# Designing an antibody against elongation factor P

The target was bacterial elongation factor P: MQKFIGIGQKGQAFARVKLRRLLTGTRVEKTFKSTDSAEGADVADMNLTFLYSDGEFWHFMNNTTFEQLAADEKAVGDNAKWLLDQAECIVTLWNGQPISVTPPNFVELEVVETDPGLKGDTAGTGGKPATLSTGAVVKVPLFVQIGEVIKVDTRSGEYVSRVK

The starting antibody Fv, numbered sequentially along each chain, was: VH: EVQLVESGGGLVKPGGSLKLSCTASGFTFRIRSMSWVRQTPEKRLEWVAFISHSGRIIYYPDTVKGRFTISRDNAENTLYLQMSSLKSEDTAIYYCAREYGMHFAYWGLGTTLTVSS VL: DIQMTQSPSSLSASLGGRVTITCKASQDIYRYLAWYQHKPGKGPRLLIHYTSTLQPGIPSRFSGSGSGRDYSFSISNLEPEDVATYYCLQNHFQTSFGAGTKLELK

Folding the sequences together gives this model.
């Protein structure tokens, strides 16, 4: 679950604001002068469409204006494994810079690797790991085969159904 | 190896229609967005149509909107451009291109449309 | 409606030399600038995207830089195979191309 603490100016004076992994992927603590009369952090959520990644940046577009912006690995984090071309995402901006990416609640991804549907020592679950086209690994029912497209809940990482 | 092969170009009178095709191989066509890009006789390049992998998202510039229709057949790995109400300004080499964020990683060899009376 | 002013329209250079081509956008394009090589009878070839990121398989003698409205593309150690027309493309807004630069060897 992503968590972020924005930088803001509230009331008279602010001395200290915590910044967490959300901005840099590391823990930092910064002190700000109360005399900085500029407004605090401008945090906004935008609905953007994922286009592609070159391994360094993930590129998103506003479908109405065609305007693109780039999010780095720290902003995308583990959610990179859910992103397909044209996925509709929420991109959170801090002062115009992407700091987090929320994938669609559900994605449909192809199974590229999984074991035969053997009933094994997976402690009464009856499931098996499957590797998806994006590299994500999801536990699936034993009947799921290579080449099938499955629906996954990206919030829990759980299999939902097959897609025909 | 990625291959994109356009066909269907030719000579058409103003006001006429023509349908271009592009056959794709060497990659999984059904998961890739595609575009058409044209090069005018003056050697200028212009983007003319976009279609998402599913076909649900389509964009055109104003210069061709209402006259051109992009479509795809994922079962046949084929991209199409239906052009109508053709004008002399549509004379160009038309390239099929694989999308990469509204720029184009792979292009075909092109097929030529000439609109002339 | 972003205009891309590409300069020069043509140039001549010697083998082993270095050339620089520029593109100026009518507005800030936030580094969304790509460079293409186009030879007759072939489709354009993507060399560089997002200002400076080389495509796989493109030699490091090709380079790009810039920010804001002003972008540059350079070829060092020119080879005969570099004879081509080069185009910039912006994709921060609706995609538009520069007018092209024809490169010839002396």
């Amino acid at each position: 679950m992503q968590k972020f603490i924005g930088i803001g100016q509230k009331g008279q004076a602010f001395a200290r604001v915590k910044l967490r992994r959300l901005l840099t992927g590391t823990r930092v603590e910064k002190t700000f002068k109360s005399t900085d009369s500029a407004e605090g952090a401008d945090v906004a959520d935008m609905n953007l469409t994922f286009l592609y990644s070159d391994g360094e940046f993930w590129h998103f577009m506003n479908n109405t204006t065609f305007e693109q912006l780039a999010a780095d690995e720290k902003a995308v984090g583990d959610n990179a494994k859910w992103l397909l071309d044209q996925a509709e995402c929420i991109v959170t901006l801090w002062n115009g810079q992407p700091i987090s990416v929320t994938p669609p609640n559900f994605v449909e991804l192809e199974v590229v690797e999984t074991d035969p549907g053997l009933k094994g020592d997976t402690a009464g679950t009856g499931g098996k790991p499957a590797t998806l086209s994006t590299g994500a690994v999801v536990k699936v029912p034993l009947f799921v085969q290579i080449g099938e497209v499955i629906k996954v809940d990206t919030r829990s990482g759980e299999y939902v159904s097959r897609v025909k | 190896e990625v291959q994109l092969v356009e066909s269907g170009g030719g000579l058409v009178k103003p006001g006429g229609s023509l349908k271009l095709s592009c056959t794709a191989s060497g990659f999984t066509f059904r998961i890739r967005s595609m575009s058409w890009v044209r090069q005018t006789p003056e050697k200028r390049l212009e983007w003319v149509a976009f279609i998402s992998h599913s076909g649900r998202i389509i964009y055109y510039p104003d210069t061709v909107k209402g006259r051109f229709t992009i479509s795809r057949d994922n079962a046949e790995n084929t991209l199409y451009l239906q052009m109508s109400s053709l004008k002399s300004e549509d004379t160009a080499i038309y390239y099929c291109a694989r999308e990469y964020g509204m720029h184009f990683a792979y292009w075909g060899l092109g097929t030529t449309l000439t609109v002339s009376s | 409606d972003i205009q891309m002013t590409q300069s020069p329209s043509s140039l001549s250079a010697s083998l082993g030399g270095r050339v620089t081509i520029t593109c100026k956008a009518s507005q800030d394009i936030y580094r969304y600038l790509a460079w293409y090589q186009h030879k007759p009878g072939k489709g354009p070839r993507l060399l560089i995207h997002y200002t400076s990121t080389l495509q796989p398989g493109i030699p490091s003698r090709f380079s790009g830089s810039g920010s804001g409205r002003d972008y540059s593309f350079s070829i060092s150690n020119l080879e005969p195979e570099d004879v081509a027309t080069y185009y910039c493309l912006q994709n921060h807004f609706q995609t538009s191309f520069g007018a092209g630069t024809k490169l010839e060897l002396k």

All structures and outcomes below were computed, and none was measured in a laboratory.

## The light-chain loops

The first step mutated light-chain histidine 92 to tyrosine. His92 had rested against target Glu67 and Gln68, hydrogen-bonding to the Gln68 backbone through both its own backbone and its side chain. Following this mutation, the complex was predicted to be less stable. No reliable pose emerged, but tyrosine may have been too long to reproduce histidine's side-chain bond.

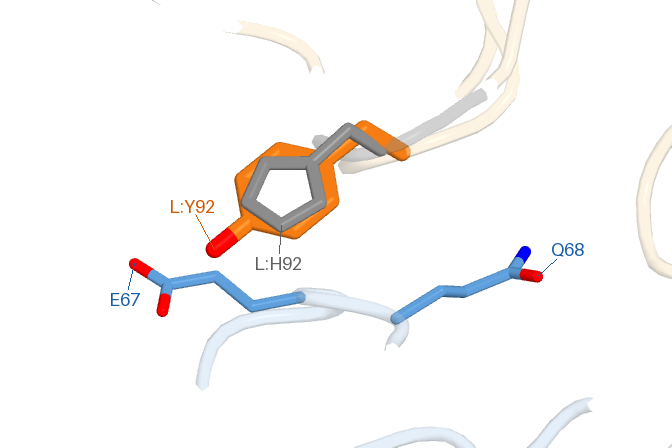
Light-chain histidine 92 to tyrosine, laid onto the earlier design's pose near target Glu67 and Gln68, with the old side chain gray, the new one orange and target residues blue. The close-ups each come from a single predicted structure, whose polar contacts are dashed; the text counts only contacts that most of the models share.

The next step changed light-chain tyrosine 50 to aspartate, replacing a ring that lay against target Phe57 and His59. We expected this variant to bind more weakly than the current lead, still the starting design. Its placement was uncertain. Aspartate probably gave up the aromatic packing while bringing negative charge near target Asp54.

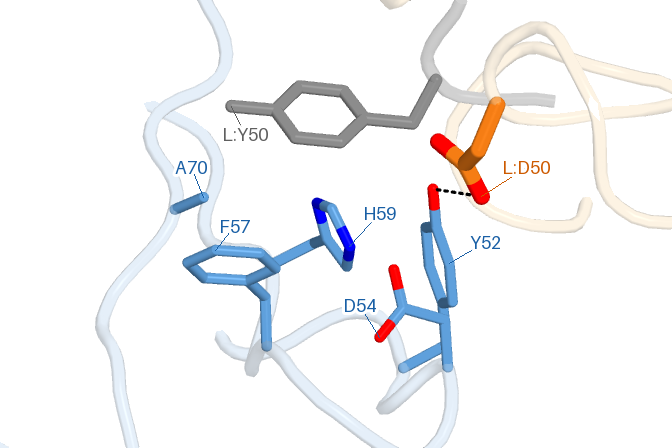
Light-chain tyrosine 50 to aspartate, with target Tyr52, Asp54, Phe57, His59 and Ala70.

## Heavy-chain CDR-H2 and target Gln86

Step three took heavy-chain isoleucine 57 to lysine. The isoleucine had simply packed against target Gln86. This mutation was likely an improvement, and the variant became the current lead. Lys57 hydrogen-bonded to target Thr49 and Gln86 and formed a salt bridge with Glu88. A long side chain ending in a positive charge apparently suited this polar, acidic patch better than a short hydrocarbon.

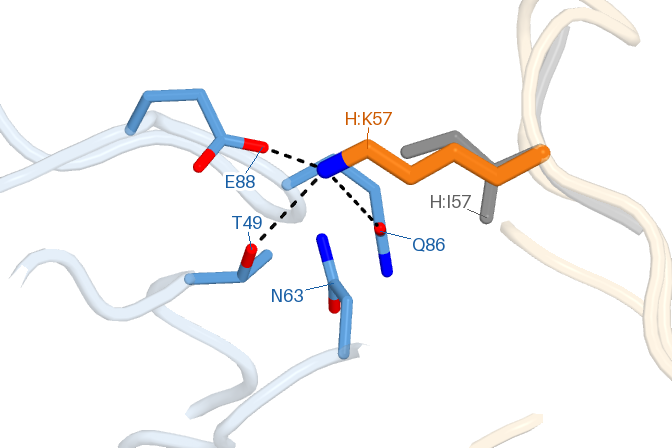
Heavy-chain isoleucine 57 to lysine, with target Thr49, Asn63, Gln86 and Glu88.

## The light chain along the target's Gln68 strand

Step four repeated light-chain histidine 92 to tyrosine, now with heavy-chain Lys57 present. His92 still touched target Glu67 and bonded to the Gln68 backbone. The modelled variant seemed to bind less strongly than the current lead. Tyr92 packed against both residues and hydrogen-bonded to Glu67, but the bonds to the Gln68 backbone disappeared, as did heavy-chain Gly101's bond to Gln68. The new contacts, including some elsewhere, apparently did not make up for the looser hold on this strand.

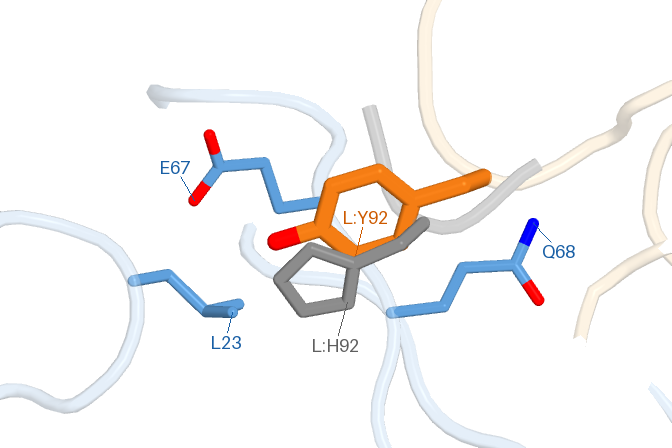
Light-chain histidine 92 to tyrosine, with target Leu23, Glu67 and Gln68.

Step five changed light-chain tyrosine 32 to serine. Tyr32 had packed against target His59, Gln68 and Leu69, and hydrogen-bonded to His59 and the backbone of Leu69 and Ala70. Afterward, the computed complex was far less stable and had no trustworthy pose. Serine kept a hydroxyl, but presumably could neither reach the same partners nor fill the ring's space.

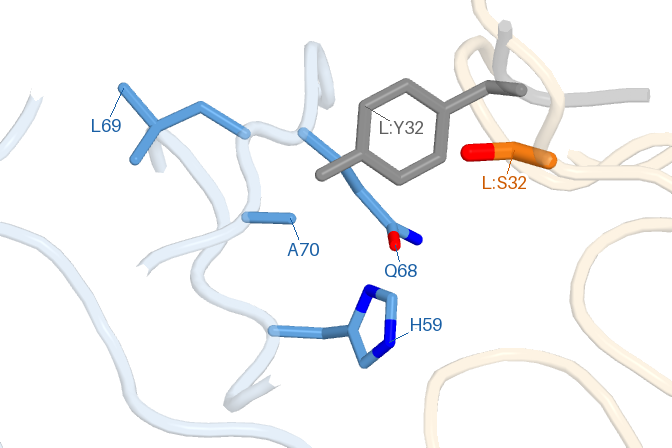
Light-chain tyrosine 32 to serine, with target His59, Gln68, Leu69 and Ala70.

## Around target Gln86, His59 and Glu110

In step six, heavy-chain serine 52, which sat against target Gln86, was mutated to tyrosine. We expected much weaker binding than the current lead's. The antibody could not be placed with confidence, so the cause remained a guess: a large ring may not have fitted where a small serine already touched the target.

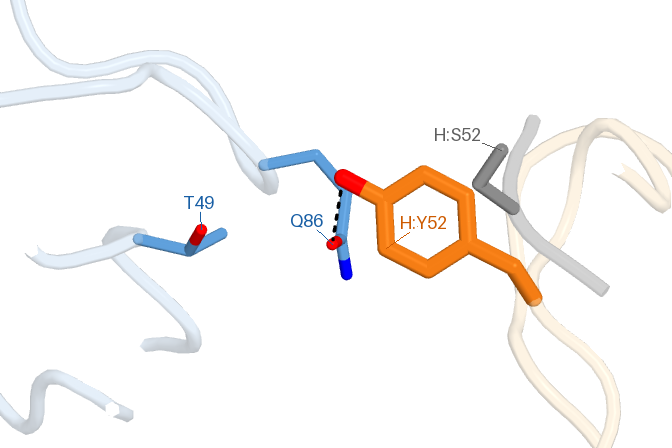
Heavy-chain serine 52 to tyrosine, with target Thr49 and Gln86.

Step seven combined heavy-chain phenylalanine 50 to histidine with light-chain tyrosine 32 to arginine. Phe50 had only grazed target Gln86, whereas Tyr32 engaged His59 and the stretch from Gln68 to Ala70. The pair was likely a large setback, and it gave no dependable pose. Losing Tyr32 was a plausible cause, given the serine result, but the two mutations could not be separated.

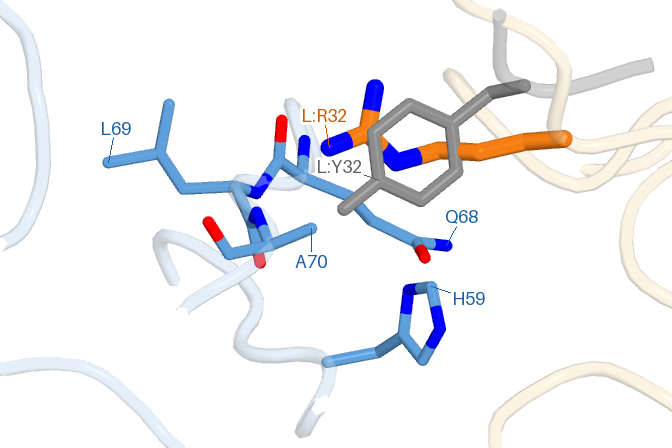
Light-chain tyrosine 32 to arginine, with target His59, Gln68, Leu69 and Ala70.

Step eight paired heavy-chain arginine 30 to tyrosine with light-chain tyrosine 32 to leucine. Arg30 had formed a salt bridge with target Glu110, and Tyr32 held the contacts just described. This variant seemed, in the prediction, to bind far less strongly than the current lead, and its orientation was unresolved. Either mutation could have been responsible. Still, none of the replacements for Tyr32 offered its combination of a flat ring and a hydroxyl at the tip.

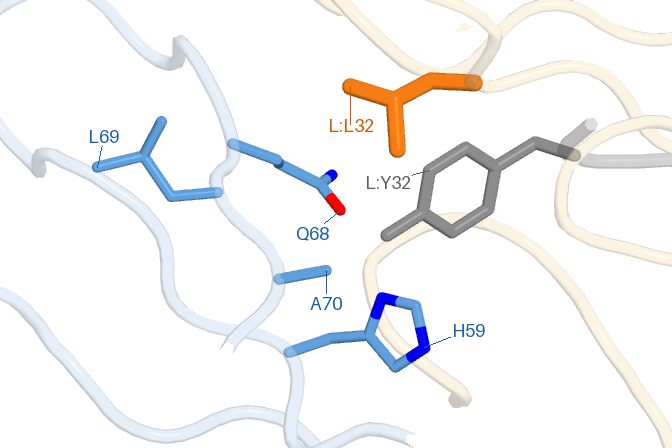
Light-chain tyrosine 32 to leucine, with target His59, Gln68, Leu69 and Ala70.

## Target Asp54, Tyr52 and Glu110

Step nine mutated light-chain threonine 53 to lysine, at a position touching target Asp54. With this mutation the complex was predicted to be more stable, and the variant became the current lead. Lys53 kept the contact with Asp54 and added a salt bridge to target Glu56. Light-chain Gln94 gained packing against target Phe66, while light-chain His49 lost its packing on target Tyr52 and its hydrogen bond to Asp54. Matching the charge of this acidic loop probably outweighed those losses.

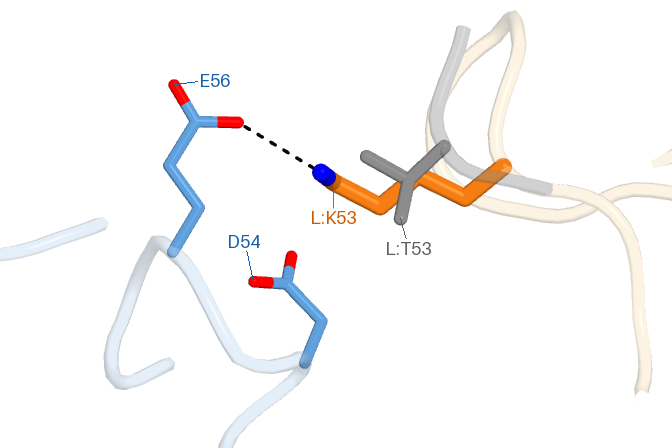
Light-chain threonine 53 to lysine, with target Asp54 and Glu56.

Step ten made two heavy-chain mutations, isoleucine 31 to histidine and tyrosine 100 to leucine. Ile31 had no consistent contact with the target, and Tyr100 lay against target Tyr52. We expected stronger binding than the current lead's, so both were carried forward. His31 hydrogen-bonded to target Glu110 and Leu100 kept the packing against Tyr52, although heavy-chain Lys57 lost a hydrogen bond to target Gln86. The new bond to Glu110 may have helped, but neither mutation was tested alone.

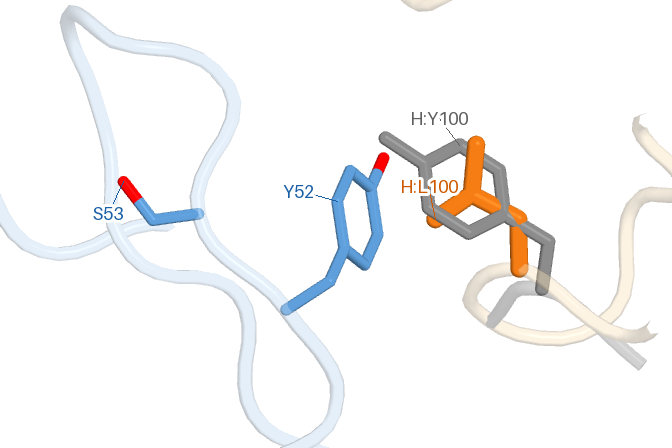
Heavy-chain tyrosine 100 to leucine, with target Tyr52 and Ser53.

## The CDR3 loops and the target's exposed rings

Step eleven changed light-chain glutamine 94 to glycine, removing a side chain that leaned on target Phe66. This was likely a setback. Gly94 hardly reached Phe66, heavy-chain Trp47 lost its packing on the same ring, and heavy-chain Tyr59 let go of target Asn63. The glutamine may have supported a cluster of contacts spanning both antibody chains.

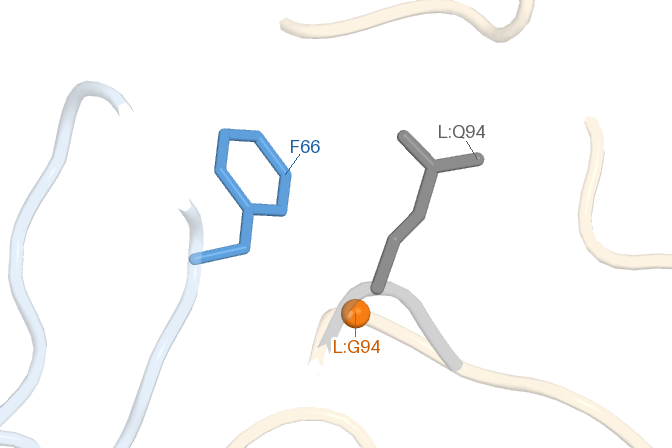
Light-chain glutamine 94 to glycine, with target Phe66.

Step twelve took heavy-chain histidine 103 to asparagine. His103 had packed against target Tyr52. The modelled variant seemed to bind about as strongly as the current lead, which was retained. Asn103 made no lasting contact with the target, but light-chain His49 regained its packing against Tyr52, perhaps compensating.

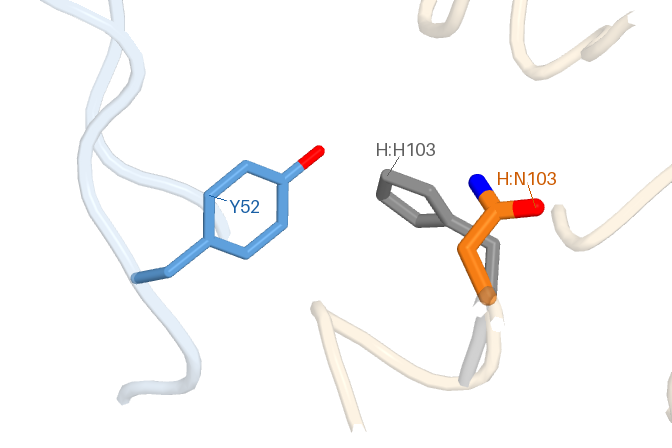
Heavy-chain histidine 103 to asparagine, with target Tyr52.

Step thirteen returned to light-chain histidine 92 to tyrosine, in a lead where His92 still bonded to the backbone of target Gln68. After the mutation, the predicted complex was much less stable. Tyr92 packed against target Glu67 and Gln68, hydrogen-bonded to Glu67 and this time kept the backbone-to-backbone bond. The side-chain bond to the Gln68 backbone was again missing, which suggested that histidine's fit there mattered. Among other shifts, heavy-chain Trp47 left target Phe66 and heavy-chain Lys57 left target Gln86.

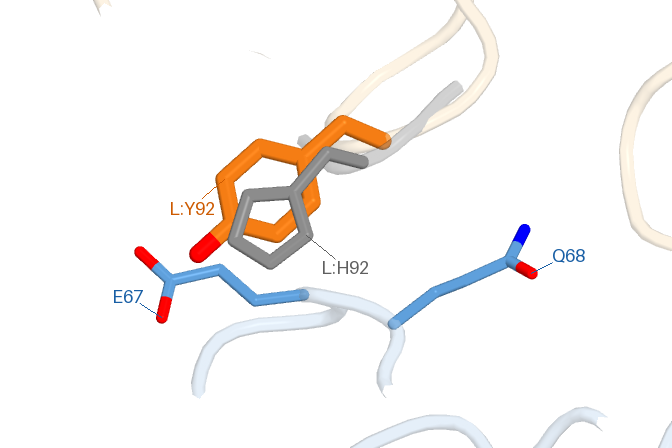
Light-chain histidine 92 to tyrosine, with target Glu67 and Gln68.

## Beside target Gln86 and Gln68

Step fourteen mutated heavy-chain lysine 57 to valine. Lys57 had hydrogen-bonded to target Thr49 and the Gln86 backbone, packed against Gln86 and paired with Glu88. We expected the variant to bind more weakly than the current lead. Val57 only brushed Gln86. Like the original isoleucine, it lacked the reach and charge that this patch seemed to reward.

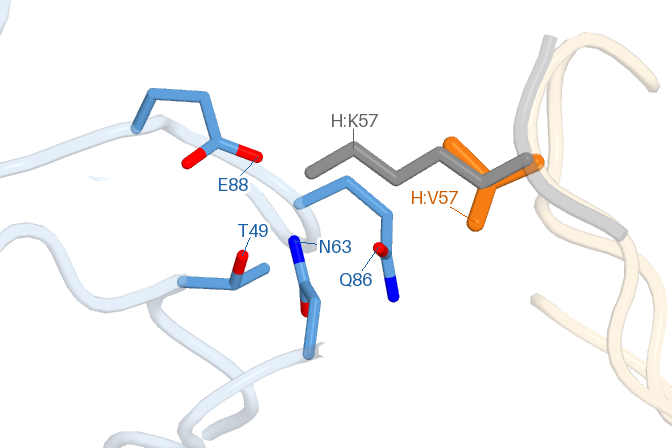
Heavy-chain lysine 57 to valine, with target Thr49, Asn63, Gln86 and Glu88.

Step fifteen changed light-chain asparagine 91 to phenylalanine. Asn91 had hydrogen-bonded to target Gln68 through its own backbone. The mutation was likely a setback. Phe91 kept that bond and added no packing, while heavy-chain Lys57 stopped packing against target Gln86. These contacts did not clearly explain the result.

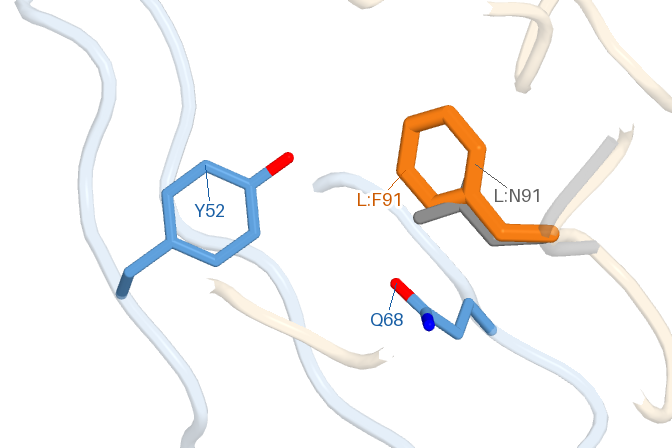
Light-chain asparagine 91 to phenylalanine, with target Tyr52 and Gln68.

Step sixteen mutated heavy-chain phenylalanine 50 to tryptophan, enlarging a ring that made only glancing contact with target Gln86. In the prediction, this variant seemed to bind far less strongly than the current lead. Trp50 found no stable partner on the target. Although light-chain Tyr50 gained packing against target Ala70, heavy-chain Arg30 and His31 both lost target Glu110, and heavy-chain Ser33 lost its hydrogen bond to target Asp85. The extra bulk may have shifted CDR-H1 away from the target.

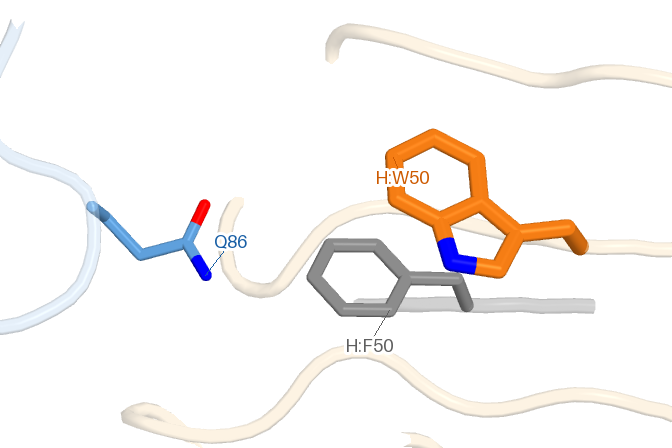
Heavy-chain phenylalanine 50 to tryptophan, with target Gln86.

## The whole interface

The best design was the lead from step ten. It carried heavy-chain isoleucine 31 to histidine, isoleucine 57 to lysine and tyrosine 100 to leucine, together with light-chain threonine 53 to lysine. It was predicted to bind far better than the starting antibody, with a confidently modelled interface.

Its sequence was: VH: EVQLVESGGGLVKPGGSLKLSCTASGFTFRHRSMSWVRQTPEKRLEWVAFISHSGRKIYYPDTVKGRFTISRDNAENTLYLQMSSLKSEDTAIYYCARELGMHFAYWGLGTTLTVSS VL: DIQMTQSPSSLSASLGGRVTITCKASQDIYRYLAWYQHKPGKGPRLLIHYTSKLQPGIPSRFSGSGSGRDYSFSISNLEPEDVATYYCLQNHFQTSFGAGTKLELK

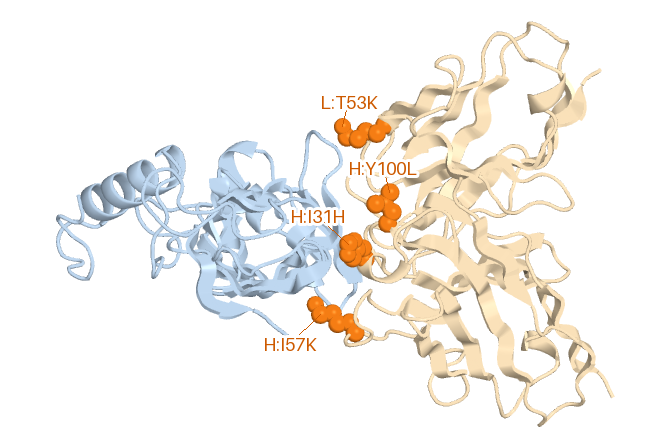
The whole final complex, with the target pale blue, the antibody pale orange and the side chains that differ from the start shown as orange spheres.

At the target's acidic patches, the predictions favored positive charges and hydrogen-bond donors. Heavy-chain Lys57 reached target Glu88, and light-chain Lys53 reached target Glu56. Heavy-chain Arg30 and His31 met target Glu110, with heavy-chain Ser33 at target Asp85, although their separate contributions were not established.

Around target His59 and Gln68, the predictions favored the original residues: light-chain Tyr32 for its ring and hydroxyl, light-chain Tyr50 for packing against target Phe57 and His59, and light-chain His92 for bonding to the Gln68 backbone. Target Phe66 was better served by glutamine than by glycine at light-chain position 94. Target Tyr52 appeared more tolerant, packing against either tyrosine or leucine at heavy-chain position 100 and allowing asparagine at heavy-chain position 103.

The predictions argued against short hydrophobic side chains at heavy-chain position 57, against giving up light-chain Tyr32 or Tyr50, and against larger aromatic residues at heavy-chain positions 50 and 52 or light-chain positions 91 and 92.